The target was Toxin, from Betaproteobacteria.

Target sequence: MSRVRLRPQAELDILEIWTYIAEDNFAAADRWVDALNDSFALWATQPALGRPRDEVDAGLRSLAFGRYVVFYETLADGIDVIRVLHGSRDVDQAFNR

Starting nanobody (VHH) sequence, numbered sequentially along the chain: EVQLLESGGGLVQPGGSLRLSCAASGFLVSDDSMSWVRQAPGKGPEWVSGIDGEGGETYYADSVKGRFTISRDNSKNTLYLQMNSLRAEDTAVYYCARLEKIGRMPFTLRIYRGQGTLVTVSS

Here is the predicted structure of the unmutated complex.
Amino acid sequence: MSRVRLRPQAELDILEIWTYIAEDNFAAADRWVDALNDSFALWATQPALGRPRDEVDAGLRSLAFGRYVVFYETLADGIDVIRVLHGSRDVDQAFNR
Amino acid sequence: EVQLLESGGGLVQPGGSLRLSCAASGFLVSDDSMSWVRQAPGKGPEWVSGIDGEGGETYYADSVKGRFTISRDNSKNTLYLQMNSLRAEDTAVYYCARLEKIGRMPFTLRIYRGQGTLVTVSS
Repeated sequence: MSRVRLRPQAELDILEIWTYIAEDNFAAADRWVDALNDSFALWATQPALGRPRDEVDAGLRSLAFGRYVVFYETLADGIDVIRVLHGSRDVDQAFNR
Repeated sequence: EVQLLESGGGLVQPGGSLRLSCAASGFLVSDDSMSWVRQAPGKGPEWVSGIDGEGGETYYADSVKGRFTISRDNSKNTLYLQMNSLRAEDTAVYYCARLEKIGRMPFTLRIYRGQGTLVTVSS
């Protein structure tokens, strides 16, 4: 059975993005979270699907999700989500580089 | 039943201080990441501050860094926001929000927020 793990900072990233989308309305923000969760479940069945991002951190991978990029590492049985960032954000700054 | 109840809002002059509380029930504040979110009149919600559920590391929006402090008291199951050096632009309804991870399969994310507490900064 495939696993999804969320690092605590990824949880806060999700709360922050949810807040941003709630400017439209809270239902839209909730739908975004539901869609993200569906993508996590799918990606956990194919952990190698994302682009390698070893230039940012060893073992890191990324997948696009709309305007956002999800950074994760593989687990033996799924994915470990490290960060969820808006695509315009400076990746080096978000990862302290 | 999960509940979040904010309190501690009120009217304060610029430069003043307030401490907001978010009393939680139905879960432990130490288990999940939590945030303070505010909504100024006529504007959309703005994320203010967060605290993670493991190490208790804290994060702040640039607009409040150095003035606001998020904390929690696990024995009272309560999240706090200490607000110092308040400005007119801090006027808003303040909410606490929680991301819950529900179930084992399929894994499901859910967000809870309270009804909020009004902070008014006015001379």

All structures and binding effects described here, however plausible, were computed rather than measured.

## Candidate 1

The starting binder received Tyr59Trp, Leu99Phe and Phe107His. Tyr59 in CDR2 had touched target Gln9 and Leu12; in CDR3, Leu99 had met target Glu11, Ile14 and Leu15, and Phe107 target Val4 and Leu6. Per the model, the trio probably impaired recognition, so the starting design remained the current lead. Trp59 kept its partners and Phe99 added target Leu6, but His107 retained only a backbone hydrogen bond to target Asn37. Lost hydrophobic packing may have contributed, although no mutation was isolated.

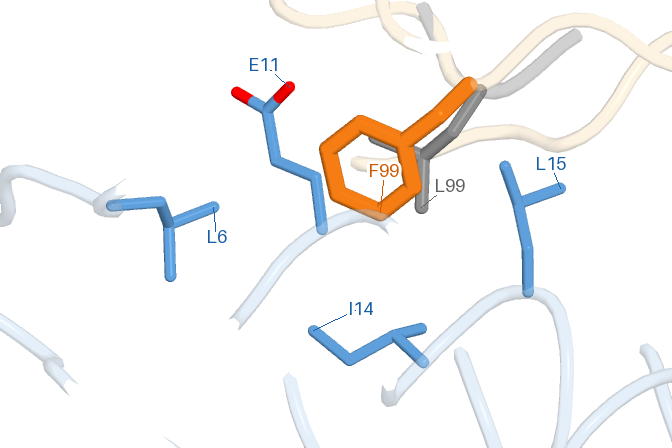
Leu99Phe is shown with the old side chain in gray, the new in orange, and target Leu6, Glu11, Ile14 and Leu15 in blue. Here and below, any dashes link polar atoms that lie close in one sampled model; the text goes by what most predictions agree on, which may be fewer bonds.

## Candidate 2

Met105Glu changed a CDR3 residue that had rested against target Met1. On computed assessment, it seemed to help binding, and this candidate became the current lead. Glu105 formed a salt bridge with target Arg3, suggesting that a complementary charge suited this spot.

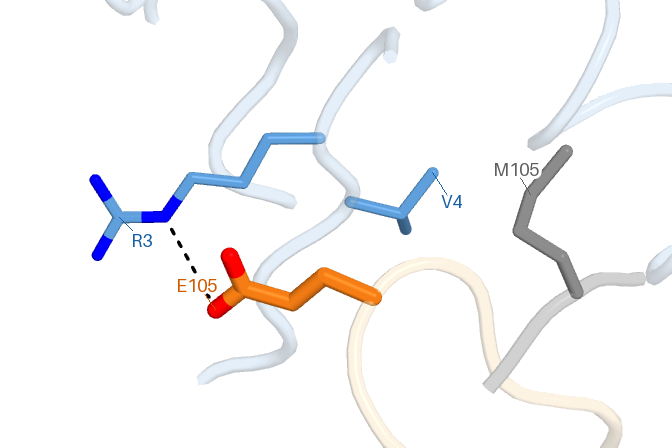
Met105Glu is shown near target Arg3 and Val4, with the old binder superimposed on the new pose.

## Candidate 3

Ser35Tyr in CDR1 was combined with Leu99His and Phe107Tyr. Ser35 had grazed target Leu15, Leu99 had met target Glu11, Ile14 and Leu15, and Phe107 had covered target Val4 and Leu6. With these mutations included, the binder was predicted to fall far below the current lead. Tyr35 hydrogen-bonded to target Glu11, but His99 lost target Leu15, Tyr107 scarcely reached target Val4, and the pose shifted. Added bulk and polarity may together have disturbed the hydrophobic fit.

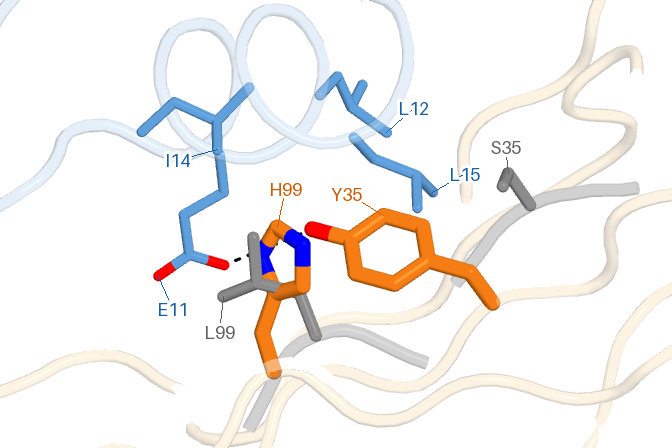
Leu99His and Ser35Tyr are shown with target Glu11, Leu12, Ile14 and Leu15.

## Candidate 4

Ser33Phe in CDR1 was paired with Leu109Ile in CDR3. Ser33 had hydrogen-bonded to target Glu11, and Leu109 had contacted target Leu6 and Asn37. According to the model, the pair probably enhanced recognition, and both were carried forward. Phe33 lay against Glu11, Leu12 and Leu15 on a target helix, while Ile109 met target Leu6, Val33 and Phe40 and kept a backbone hydrogen bond to Asn37. Broader hydrophobic packing from either or both presumably outweighed the loss of binder Glu105's salt bridge.

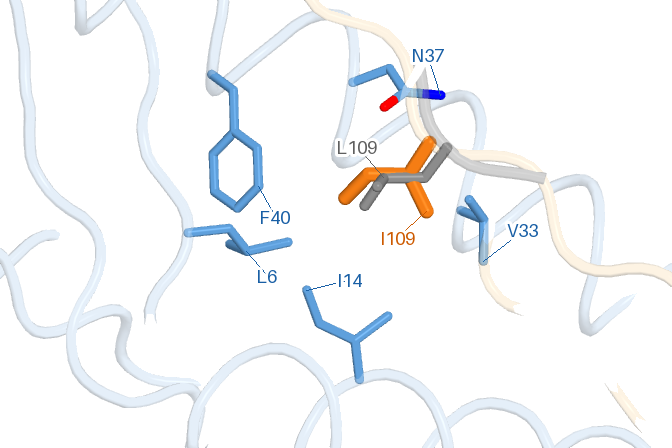
Leu109Ile is shown with target Leu6, Ile14, Val33, Asn37 and Phe40.

## Candidate 5

Asp52Ser in CDR2 accompanied Gly103Tyr and Arg104Gly in CDR3. Asp52 had touched target Pro8, Gly103 had lacked a stable partner, and Arg104 had brushed target Ser2. In the calculation, the set appeared to help binding, giving a new current lead. Ser52 stayed on target Pro8, Tyr103 grazed target Val4, Gly104 made no lasting contact, and binder Thr108 gained target Asn37. These small changes did not clearly explain the gain.

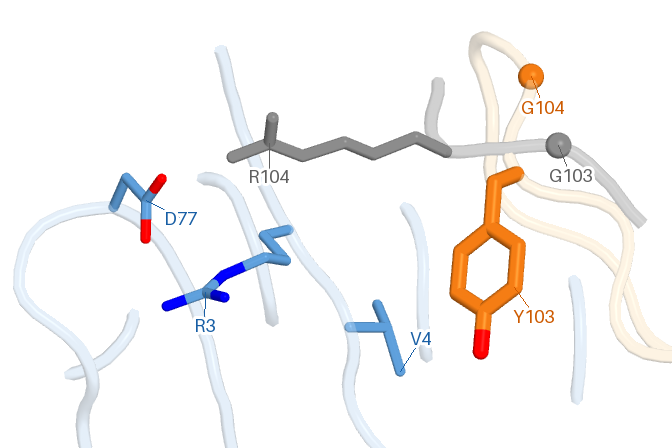
Arg104Gly and Gly103Tyr are shown with target Arg3, Val4 and Asp77.

## Candidate 6

Phe33Lys replaced the CDR1 ring that had covered target Glu11, Leu12 and Leu15. As long as it carried this mutation, the binder was expected to underperform the current lead by a wide margin. Lys33 only skimmed target Glu11 and Leu12. Placing a positive charge near the glutamate apparently could not compensate for the ring's packing.

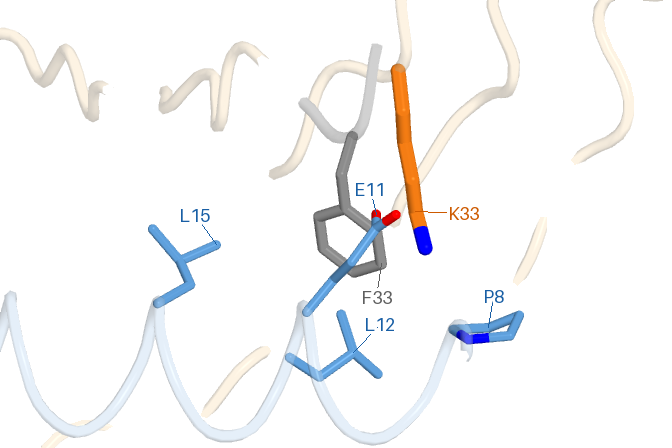
Phe33Lys is shown with target Pro8, Glu11, Leu12 and Leu15.

## Candidate 7

Leu99Asp altered the CDR3 residue seated against target Glu11, Ile14 and Leu15. The model indicated that it probably impaired recognition severely. Asp99 made only glancing contact, and binder Phe33, Trp47 and Lys101 each lost a partner. A short, acidic side chain was likely ill suited to a hydrophobic patch bordered by a glutamate.

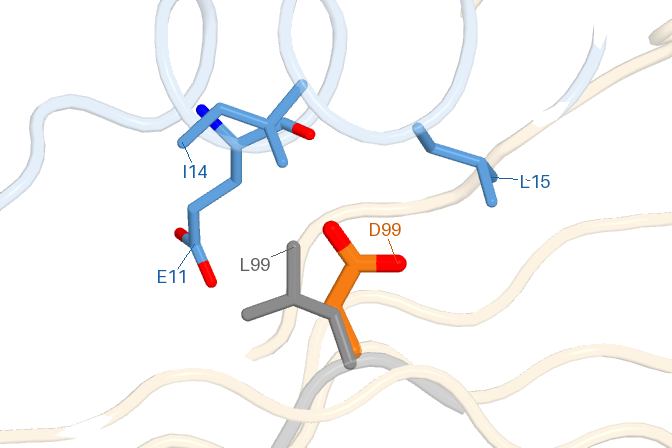
Leu99Asp is shown with target Glu11, Ile14 and Leu15.

## Candidate 8

Phe107Tyr added a hydroxyl to the CDR3 ring lying against target Val4, Leu6 and Phe40. As modelled, it seemed to hurt binding. Tyr107 retained only target Val4, and binder Thr108 lost target Asn37. This nonpolar site between strand and helix probably accommodated the hydroxyl poorly.

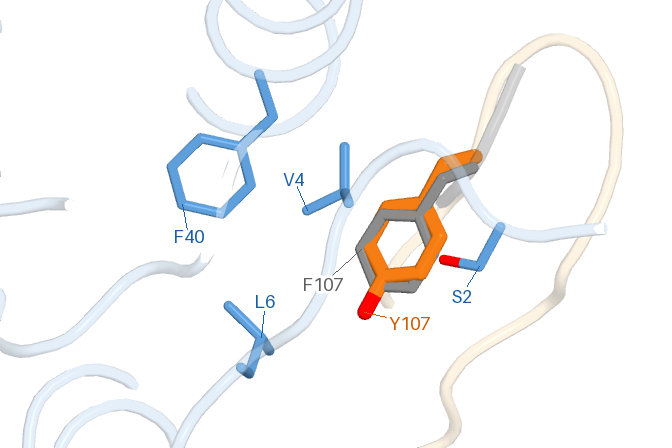
Phe107Tyr is shown with target Ser2, Val4, Leu6 and Phe40.

## Candidate 9

Phe33Asn and Phe107Ile replaced two rings, the first on target Glu11, Leu12 and Leu15, the second on target Val4, Leu6 and Phe40. With both present, the binder was predicted to trail far behind the current lead. Asn33 hydrogen-bonded to target Glu11 without the former packing, and Ile107 hardly reached target Val4. The smaller side chains probably left both patches underfilled, though their effects could not be separated.

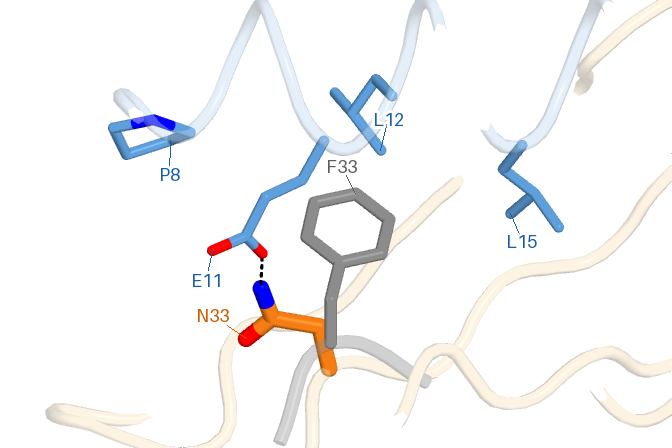
Phe33Asn is shown with target Pro8, Glu11, Leu12 and Leu15.

## Candidate 10

Phe33Trp enlarged the ring that had met target Glu11, Leu12 and Leu15. Per the model, it probably weakened recognition greatly. Trp33 reached target Pro8 but gave up Leu15, and binder Thr108 lost target Asn37. Aromatic character alone thus seemed insufficient, with size and shape also mattering.

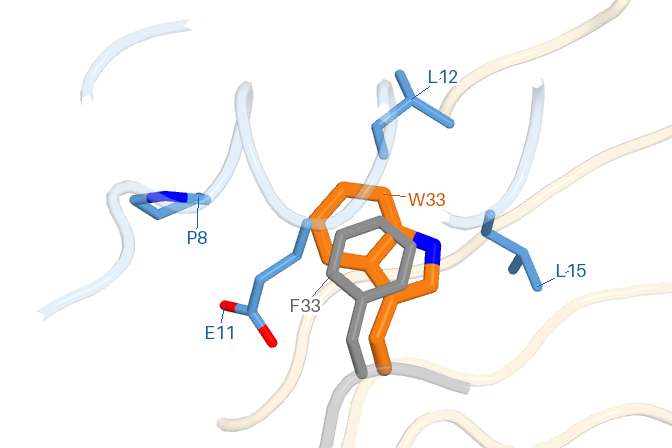
Phe33Trp is shown with target Pro8, Glu11, Leu12 and Leu15.

## Candidate 11

Tyr59Trp, now alone, changed the CDR2 residue touching target Leu12. It appeared neutral for predicted binding, and the current lead was retained. Trp59 kept target Leu12 and added Pro8 without evident benefit. This tolerance suggested that the setback in candidate 1 arose at binder position 99, 107 or both, although the background sequence differed.

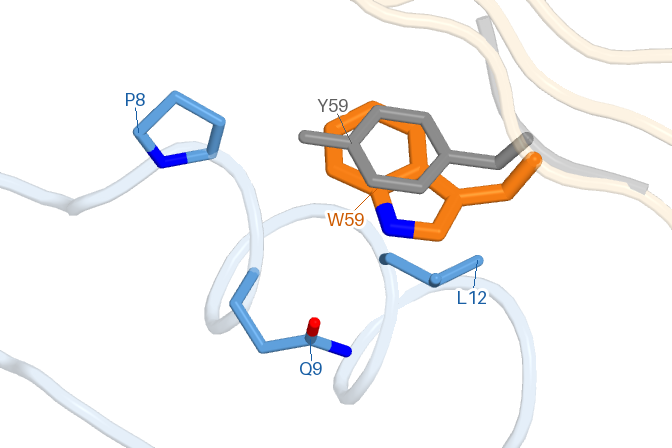
Tyr59Trp is shown with target Pro8, Gln9 and Leu12.

## Candidate 12

Glu100Arg, Glu105Asp and Pro106Val all lay in CDR3. Glu100 had lacked a stable partner, Glu105 had by now settled against target Met1, and Pro106 had grazed target Ala41. With all three included, the binder was expected to track the current lead closely, and they were not adopted. Neither Arg100 nor Asp105 engaged the target consistently, while Val106 still brushed target Ala41. These positions therefore seemed peripheral in this design.

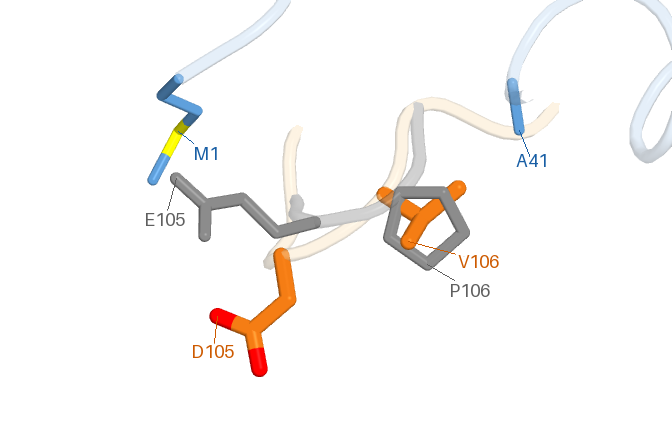
Glu105Asp and Pro106Val are shown with target Met1 and Ala41.

## Candidate 13

Phe33Arg was paired with Tyr59His. Phe33 had covered target Glu11, Leu12 and Leu15, and Tyr59 had shared target Leu12. By the model's estimate, the pair probably impaired recognition severely. Arg33 formed a salt bridge with target Glu11 but lost Leu15, while His59 kept its partner. The charge pair apparently did not replace hydrophobic coverage, though an effect of His59 could not be excluded.

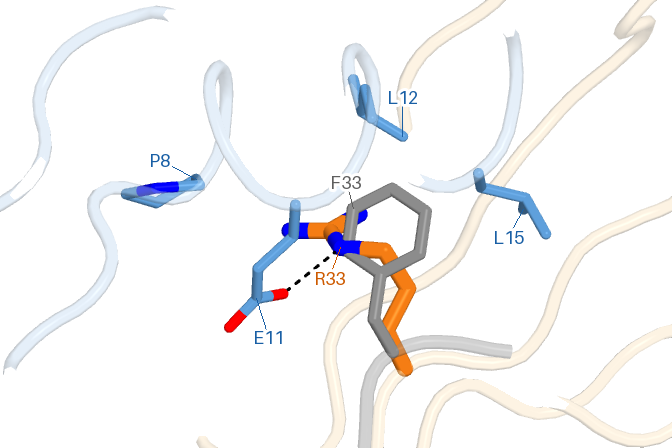
Phe33Arg is shown with target Pro8, Glu11, Leu12 and Leu15.

## Candidate 14

Lys101Arg, Ile109Asp and Ile111Leu were combined in CDR3. Lys101 had touched target Leu6 and formed a salt bridge with Glu11, Ile109 had met target Leu6, Val33 and Phe40, and Ile111 target Leu15 and Trp18. On computed assessment, the set seemed to hurt binding greatly. No reliable pose emerged, so new contacts could not be assigned. A charge in the hydrophobic site of Ile109 was one plausible but unisolated cause.

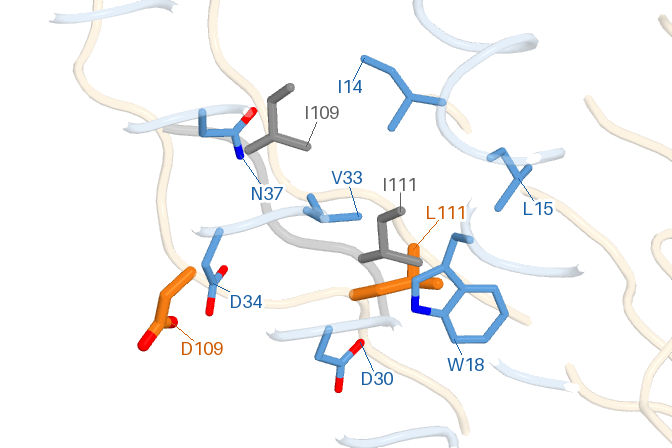
Ile111Leu and Ile109Asp are shown with target residues including Leu15, Trp18, Val33 and Asn37.

## Candidate 15

Leu99Lys replaced the leucine facing target Glu11, Ile14 and Leu15. As long as it was included, the binder was predicted to fall far short of the current lead. The complex could not be modelled with confidence. Taken with Leu99Asp, the result suggested that this site disfavored charge of either sign.

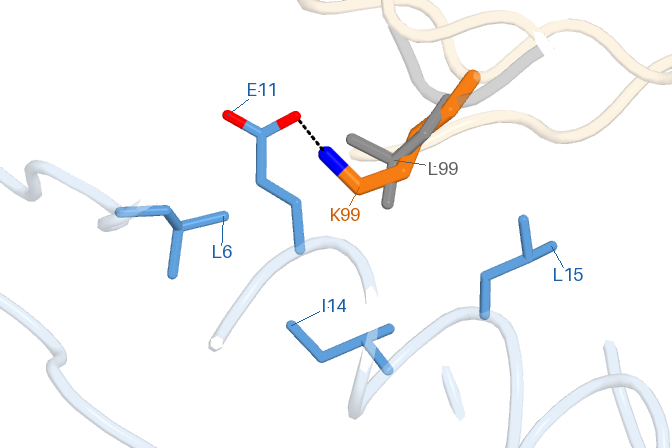
Leu99Lys is shown with target Leu6, Glu11, Ile14 and Leu15.

## Candidate 16

Phe33Ile substituted a branched aliphatic side chain for the ring on target Glu11, Leu12 and Leu15. According to the model, it probably impaired recognition. Ile33 touched the same residues, so the contacts alone did not explain the decline. A flat ring may have fitted the helix more closely.

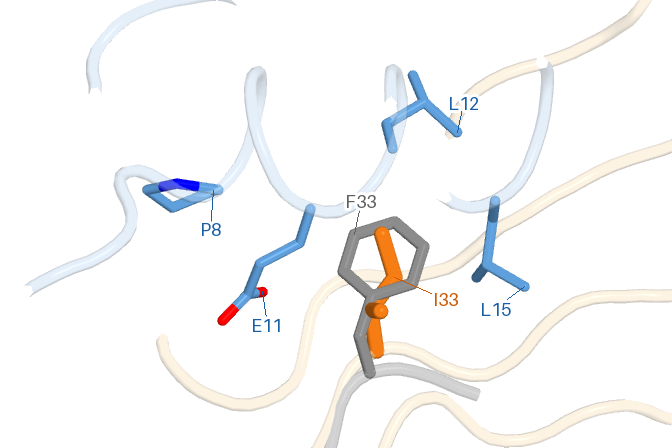
Phe33Ile is shown with target Pro8, Glu11, Leu12 and Leu15.

## Candidate 17

Phe33Tyr was combined with Lys101Asp. Phe33 had covered target Glu11, Leu12 and Leu15, while Lys101 had touched target Leu6 and paired with the charge of Glu11. In the calculation, the two appeared to hurt binding severely. Tyr33 preserved the ring's contacts, whereas Asp101 placed a negative charge beside target Glu11. Exchanging a salt bridge for repulsion was a likely cause, although the tyrosine hydroxyl may also have contributed.

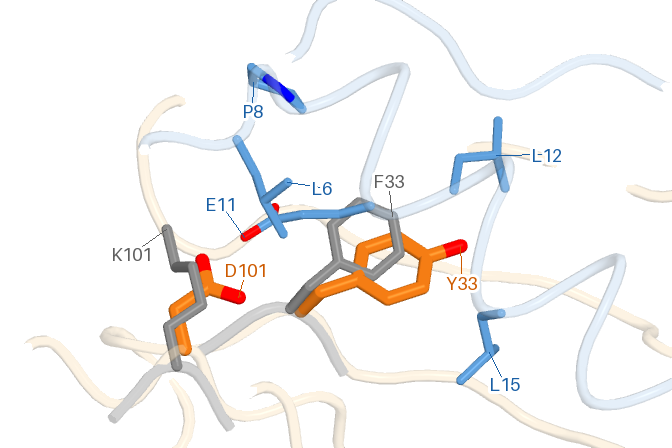
Phe33Tyr and Lys101Asp are shown with target Leu6, Pro8, Glu11, Leu12 and Leu15.

## Final design and target preferences

Candidate 5 was the best design overall, with a confidently modelled interface and far better predicted binding than the start. It carried Ser33Phe, Asp52Ser, Gly103Tyr, Arg104Gly, Met105Glu and Leu109Ile.

Final sequence: EVQLLESGGGLVQPGGSLRLSCAASGFLVSDDFMSWVRQAPGKGPEWVSGISGEGGETYYADSVKGRFTISRDNSKNTLYLQMNSLRAEDTAVYYCARLEKIYGEPFTIRIYRGQGTLVTVSS

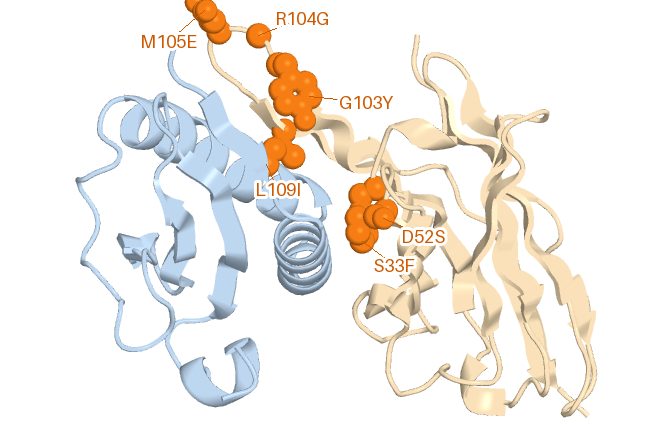
The final complex is shown with the target in pale blue, the binder in pale orange, and side chains differing from the start as orange spheres.

The predictions favored closely fitting hydrophobic side chains on two target patches. Binder Phe33 and Leu99 covered the target helix from Glu11 to Leu15, with binder Lys101 supplying a positive charge beside target Glu11. Binder Phe107 and Ile109 covered target Val4, Leu6, Val33 and Phe40, alongside a backbone hydrogen bond to target Asn37. Binder Ile111 and framework residues Pro45, Trp47 and Arg113 extended the interface toward target Trp18 and Phe26, but were not varied individually. Binder positions 59, 100, 105 and 106 tolerated some substitution.

The predictions argued against either charge at binder position 99, a hydroxyl on the ring at 107, and larger, aliphatic or charged replacements for Phe33. On the weaker evidence of combined mutations, they also disfavored acidic residues at 101 and 109, and giving up hydrophobic coverage of target Leu15 for a new polar contact with Glu11.